# Mutating an antibody Fv against a PVC-group peptidase domain protein

The starting design is an antibody Fv whose heavy chain (HC) and light chain (LC) both rest against a patch of loops and strands on the target, a Peptidase S24/S26A/S26B/S26C domain-containing protein from the PVC group. All structures and binding outcomes here are computed, not measured.

Target sequence: MGWVNEALEQLSAGQDAHIRPQGGSMRGRIESGDLVTLSPVDAREVKVDDVVLVQWQRSYLLHLVREIRGDEFLIGNNLGKINGWVKAQAVRGRVVSVVHDASVSPDSDFSTV

Starting design: VH: QVQLQESGPGLVKPSETLSLTCTVSGFSSSGYEDHWVRQAPGKGLEWLGVINSGGDTDYNTPFTSRLTISVDTSKNQFSLKLSSVTAADTAVYYCARRYGVNFDHWGQGTLVTVSS VL: EIVLTQSPDFQSVTPKEKVTITCRASQSFKLGVHWYQQKPDQSPKLLIKHADELLSGIPSRFSGSGSGTDFTLTINSLEAEDAATYYCQQALDIPLTFGQGTKLEIK

This is the structural model for those sequences.
Amino acid sequence: MGWVNEALEQLSAGQDAHIRPQGGSMRGRIESGDLVTLSPVDAREVKVDDVVLVQWQRSYLLHLVREIRGDEFLIGNNLGKINGWVKAQAVRGRVVSVVHDASVSPDSDFSTV
Amino acid sequence: QVQLQESGPGLVKPSETLSLTCTVSGFSSSGYEDHWVRQAPGKGLEWLGVINSGGDTDYNTPFTSRLTISVDTSKNQFSLKLSSVTAADTAVYYCARRYGVNFDHWGQGTLVTVSS
Amino acid sequence: EIVLTQSPDFQSVTPKEKVTITCRASQSFKLGVHWYQQKPDQSPKLLIKHADELLSGIPSRFSGSGSGTDFTLTINSLEAEDAATYYCQQALDIPLTFGQGTKLEIK
């Protein structure tokens, strides 16, 4: 909860955010504990196959953009499960790098805020 | 255009391992999933499993103990191994690639017969 | 697992007639089913995605409709080349599942 809010604040301010997502929904592209860099993105620049930080219902996910239809994106995981369509404003950032380095934790970088 | 072609033996003995390869040509992007689907003679389509470009897999529940899907990116190939086959595994086997939600690209299919 | 049940299993039809094939899902989902045509000795061919989006190059006599759990493929004026087996498919969740198929034959 805290790291998501910090990442969203950084992205809204036009800054990159660094996170270590947990879970297997993006395995084969992003492994649990990878260091992931998110950048702000204009929704009009989002392309199919981008991995985005996106609001789905009441949660935030790192998922693939599978289709684009006007101002809507179809999102899903990296193994064939589809969430559904989201509006462009649900996309909060785009993954620009993934590092398999377990020695760095994003939680340690926001202790003062 | 992406094209897929299945290859492998058309006849396999019971209790042995069915092994097929799908060769992919005409790559256009890296965010795809590759799937195996089969169709027993006169029957419908049955999804077997998926592999993504990073080599991670998921399998339909009845096949989790017998099925292995793998990828060889240097050869633009992905493969299927189904162990301990019986006559119930006789089918046309298709490889298919999924972009978005569609199977836009299917191989032509290869019949594998399991017979003594 | 989302089970898809098609109706009918088989239909013998006269050219130029309207044909309707139904697909019922075991649970509701908003993505909609996809419809495939498979002719003898050929791989499946995608006709319609997301219940009602006709793919480029597919004749306009094909249409799809439905939402929730009930979906329909319609061929408004059947032609001889439409003799095939038709499958609905859900691609929302794994295992990906197909309906059991509907075979259309020409009388």

Numbering runs sequentially along each chain, not by an antibody scheme. Binder residues carry HC or LC, and all others belong to the target.

HC E33 and HC D56 form salt bridges with target R66 and R27, respectively. HC N52 lies against N78 and L79, and HC R98 hydrogen-bonds to the backbone of G80. LC K49 and LC H50 engage target E67, while CDR-L3 runs along the loop from G80 to I82.

Each mutant is made from, and compared with, the baseline, meaning the best design so far.

## 1. HC S30R

Q: How does binding shift, if at all, with HC S30R?

A: It is predicted to shift upward. In CDR-H1, the serine only grazes target R29 and D49, and the arginine makes similarly light contact with V48, D49 and R66. No firm new bond explains the gain, though a positive charge near acidic D49 may help. This mutant becomes the baseline.

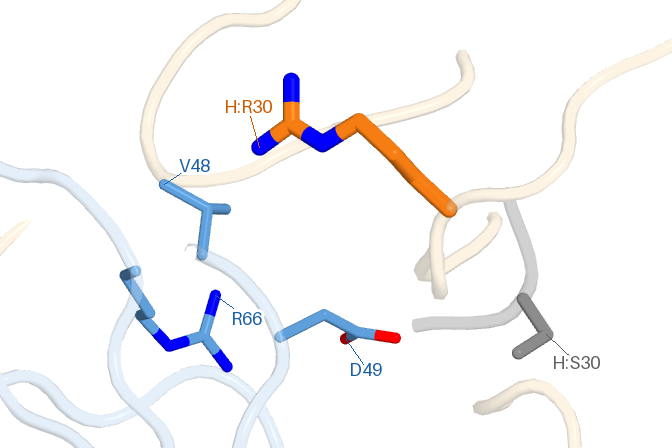
HC S30R, with the old side chain in gray, the new one in orange, and target V48, D49 and R66 in blue. The close-ups each come from a single predicted structure, whose polar contacts are dashed; the text follows the consensus of the predictions, so the two can differ.

## 2. HC G31I

Q: Does HC G31I represent an improvement in binding?

A: No, a large predicted regression. This CDR-H1 glycine hydrogen-bonds through its backbone to target D49. Isoleucine rests against R29 and D49 but loses that bond, while HC V50 gains contact with target L79. A branched, nonpolar side chain is probably a poor match for these charged neighbors. The baseline stands.

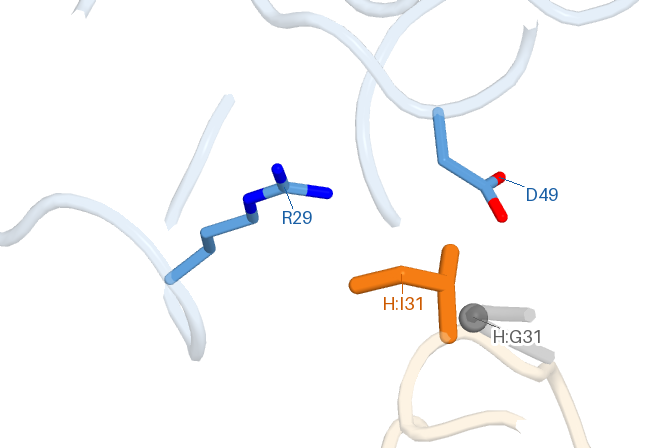
HC G31I beside target R29 and D49.

## 3. HC R98S

Q: Does binding survive HC R98S intact?

A: No, predicted binding weakens sharply. The CDR-H3 arginine hydrogen-bonds to the backbone of target G80, despite sitting near the likewise positive R66. The serine mutant cannot be placed reliably on the target, so its contacts are unknown. Arginine's reach and bonding may outweigh the repulsion, and it stays.

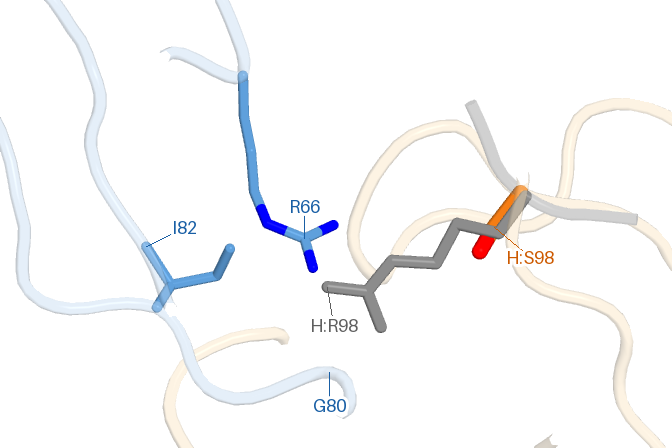
HC R98S laid onto the baseline's pose, with target R66, G80 and I82.

## 4. LC D93P

Q: How does LC D93P rate as a modification to binding?

A: Harmful, according to the prediction. The CDR-L3 aspartate lies against target K81, whereas proline makes no lasting contact. The backbone hydrogen bond from LC L92 to target I82 disappears, as do the HC R98 bond to G80 and the HC V101 contact with I82. A new salt bridge between LC D52 and target R69 does not make up the difference. Proline's rigid ring may distort the loop, and the mutation is dropped.

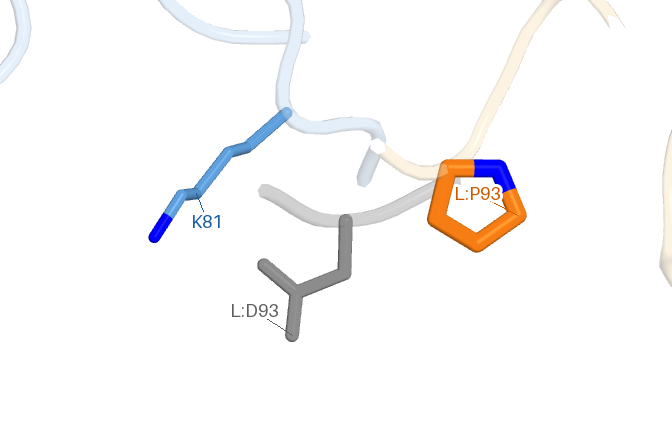
LC D93P beside target K81.

## 5. HC G100K

Q: Which way, if any, does binding move with HC G100K?

A: It moves far downward in the model. This CDR-H3 position keeps its backbone hydrogen bond to target R66, and lysine adds contact with V48. Elsewhere, LC E53 ends up near the likewise negative target E67. The local contacts do not clearly explain so large a loss. The loop may need glycine's flexibility, or another positive charge near R66 may be unwelcome. Glycine stays.

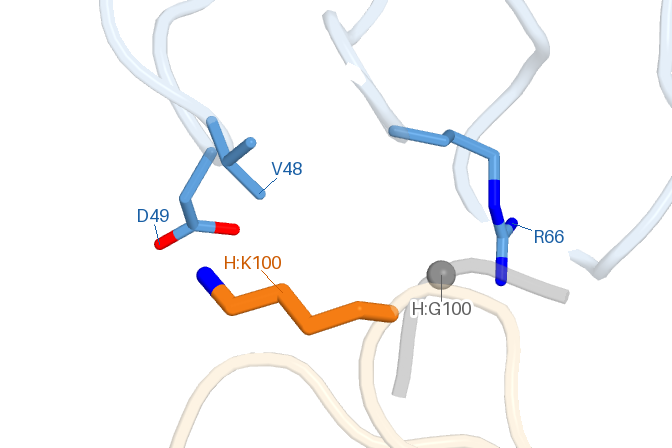
HC G100K with target V48, D49 and R66.

## 6. LC D93N

Q: Is LC D93N an improvement in binding?

A: No, a computed regression. Asparagine is about the size of aspartate but uncharged, and the contact with target K81 fades to a light touch. Together with the proline result, this suggests that a negative charge helps hold CDR-L3 against that lysine. The baseline keeps aspartate.

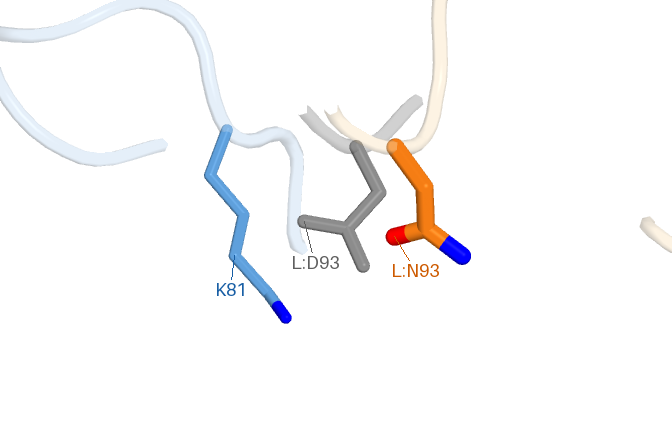
LC D93N beside target K81.

## 7. HC E33F

Q: Does binding come through HC E33F intact?

A: Yes, predicted binding is about the same. The CDR-H1 glutamate's salt bridge with target R66 gives way to an aromatic ring lying against R66 and N78. HC R30 gains a hydrogen bond to the R66 backbone, while LC K49 loses its salt bridge with target E67. Gains and losses appear to cancel, and the mutation is not carried forward.

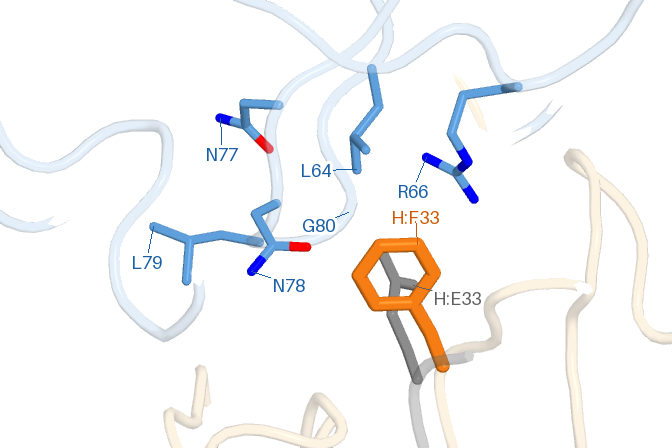
HC E33F among target L64, R66, N77, N78, L79 and G80.

## 8. HC D56K and HC D58M

Q: How do HC D56K and HC D58M together rate for binding?

A: Very harmful, the prediction says. In CDR-H2, HC D56 forms a salt bridge with target R27 and a hydrogen bond to the G28 backbone, while HC D58 only brushes L79. The mutant yields no trustworthy binding arrangement. A lysine facing R27 is a plausible cause, but neither mutation is tested alone. Both are discarded.

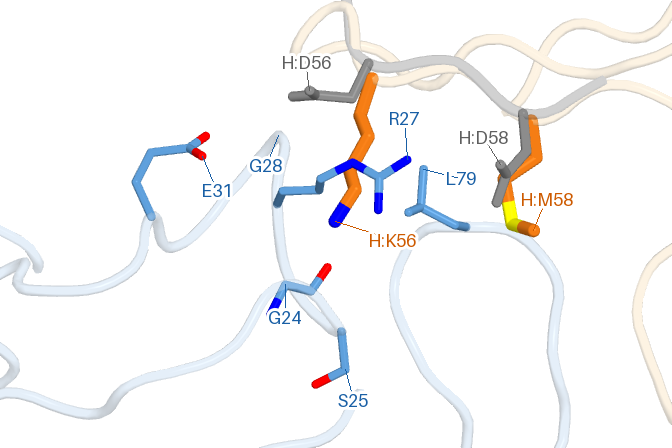
HC D56K and HC D58M laid onto the baseline's pose, with target G24, S25, R27, G28, E31 and L79.

## 9. HC R30V and LC K49H

Q: How does binding shift, if at all, with HC R30V plus LC K49H?

A: It is predicted to shift steeply downward. Valine removes the positive charge near target D49. The shorter, mostly neutral histidine replaces a framework lysine that forms a salt bridge with target E67. The modelled complex is too uncertain to show new contacts, and either mutation or both could be responsible. The baseline is unchanged.

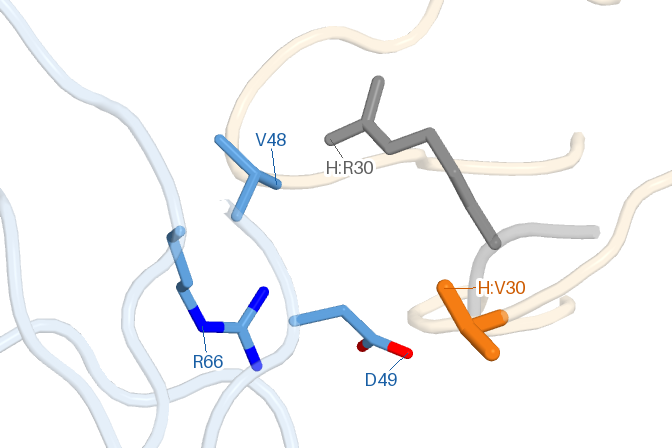
HC R30V laid onto the baseline's pose, with target V48, D49 and R66.

## 10. HC D56E and LC L92S

Q: Do HC D56E and LC L92S together improve binding?

A: Yes, a predicted improvement. The longer HC E56 keeps the salt bridge with target R27 and remains near target E31, but gives up the hydrogen bond to G28. In CDR-L3, LC S92 retains the backbone-to-backbone bond with target I82 without leucine's packing. Meanwhile, HC R30 forms a salt bridge with target D49. That bridge may account for the gain, which cannot be assigned to either mutation alone. Both enter the baseline.

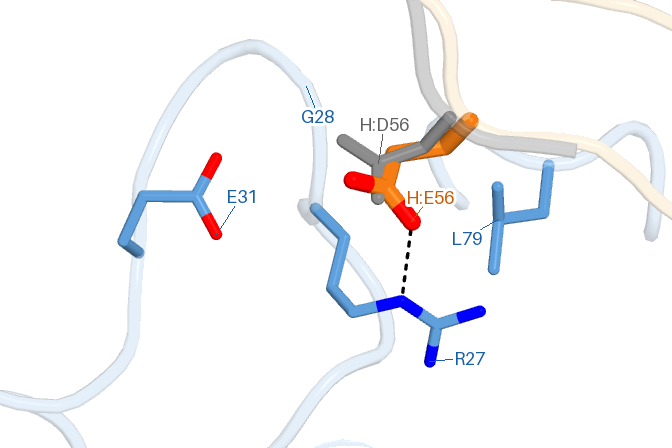
HC D56E with target R27, G28, E31 and L79.

## 11. HC G31I

Q: Does the updated baseline's binding survive HC G31I intact?

A: No, it weakens greatly in the model. Isoleucine now leans on target D49 and L64, and the backbone hydrogen bond to D49 is again lost. HC N52 also loses its bond to the target R27 backbone, although HC E33 gains one to G80. Similar results in two backgrounds suggest that nonpolar contact here cannot replace the polar bond. The mutation is dropped.

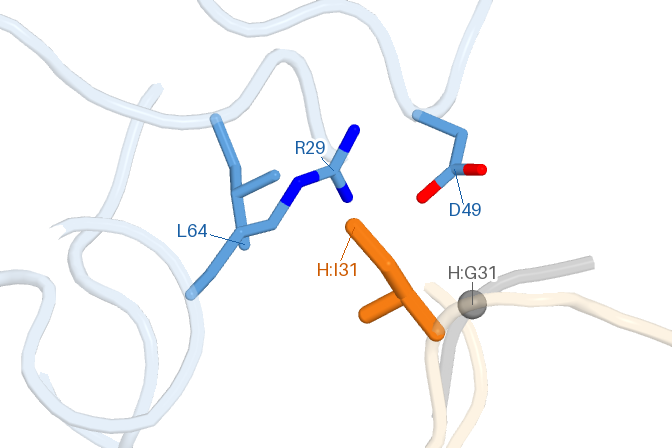
HC G31I with target R29, D49 and L64.

## 12. LC G32N

Q: How would you rate the effect of LC G32N on binding?

A: Neutral, as far as the prediction shows. Neither glycine nor asparagine at this CDR-L1 position consistently reaches the target, which may explain the tolerance. Elsewhere, LC L31 gains contact with target G84, and HC R30 loses its salt bridge with D49. The baseline keeps glycine.

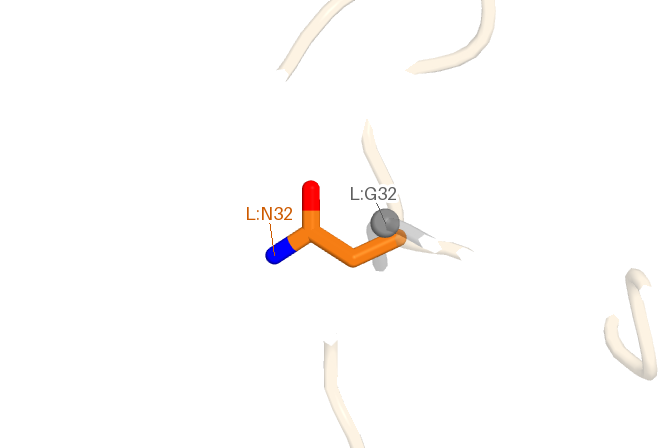
LC G32N, with no target residue close enough to be drawn.

## 13. LC L96F

Q: Which way, if any, does LC L96F shift binding?

A: The computed shift is downward. This CDR-L3 leucine has no consistent contact with the target, and the larger phenylalanine reaches G80. The added contact does not explain the loss, though the ring might crowd a target loop that other binder residues already hold. Leucine stays.

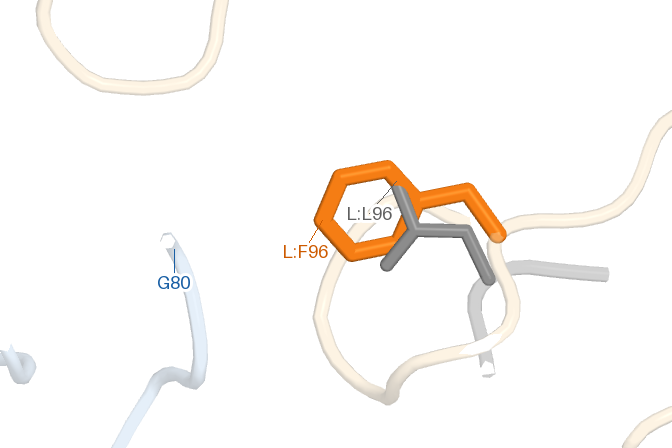
LC L96F beside target G80.

## 14. HC R30E

Q: Does HC R30E represent an improvement in binding?

A: No, a large regression is predicted. Arginine lies against target V48 and pairs with D49. Glutamate loses both interactions and sets its own negative charge beside D49. The likely repulsion supports the idea that this position favors a positive charge, and arginine is retained.

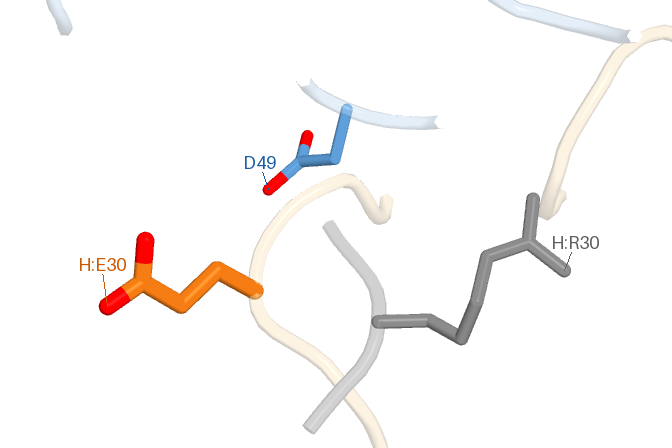
HC R30E beside target D49, with the earlier binder laid onto the mutant's pose.

## 15. HC G31E

Q: Does binding survive HC G31E intact?

A: Yes, and it is predicted to improve. Glutamate keeps glycine's backbone hydrogen bond to target D49, settles against R29, D49 and L64, and adds a salt bridge with R29. HC E33 and HC V50 gain contact with target L79, while LC E53 loses its salt bridge with R69. Since a long side chain fits here, isoleucine's problem is probably its shape or nonpolar character. The mutation is kept.

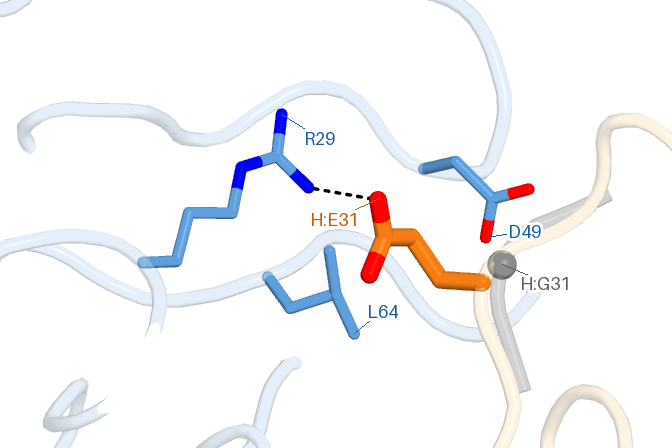
HC G31E with target R29, D49 and L64.

## The final design

The best design carries HC S30R, HC G31E, HC D56E and LC L92S. Its predicted binding is far better than that of the starting design, and its interface is modelled with confidence.

Final design: VH: QVQLQESGPGLVKPSETLSLTCTVSGFSSREYEDHWVRQAPGKGLEWLGVINSGGETDYNTPFTSRLTISVDTSKNQFSLKLSSVTAADTAVYYCARRYGVNFDHWGQGTLVTVSS VL: EIVLTQSPDFQSVTPKEKVTITCRASQSFKLGVHWYQQKPDQSPKLLIKHADELLSGIPSRFSGSGSGTDFTLTINSLEAEDAATYYCQQASDIPLTFGQGTKLEIK

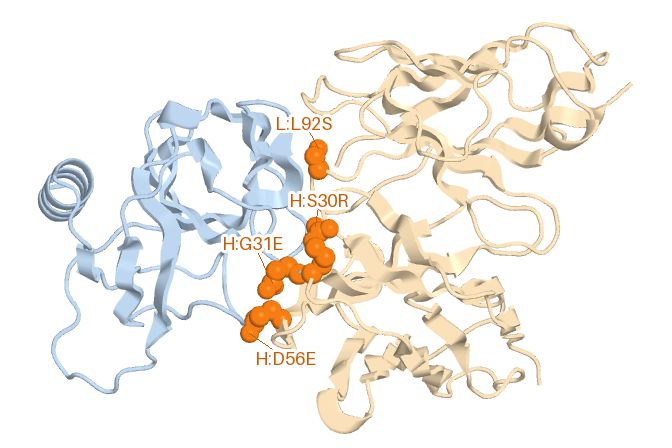
The whole final complex, with the target in pale blue, the binder in pale orange, and side chains that differ from the start as orange spheres.

## What this target wants from a binder

The predictions favor charges matched to their local partners. In CDR-H1, that means a positive HC R30 for target D49 next to a negative HC E31 for target R29. Acidic LC D93 pairs with target K81 in the final model. An acid at HC 56 facing R27 and a lysine at LC 49 facing E67 also appear useful, though both positions are changed only in double mutants. HC 33, beside target R66, accepts either glutamate or phenylalanine.

The favored designs also hold the target's backbone, with hydrogen bonds from HC N52 to R27 and N78, HC R98 to G80, and LC S92 to I82. HC G100 bonds to R66 through its own backbone. Around these bonds, HC V50, HC V101, LC L31, LC H50 and LC I94 cover a surface that includes target L74, L79, G80, I82 and W85.

The predictions argue against a negative charge at HC 30, isoleucine at HC 31, serine at HC 98, lysine at HC 100, proline or asparagine at LC 93, and phenylalanine at LC 96. Extra contact alone is not enough. Larger side chains fare best where they meet an opposite charge on the target.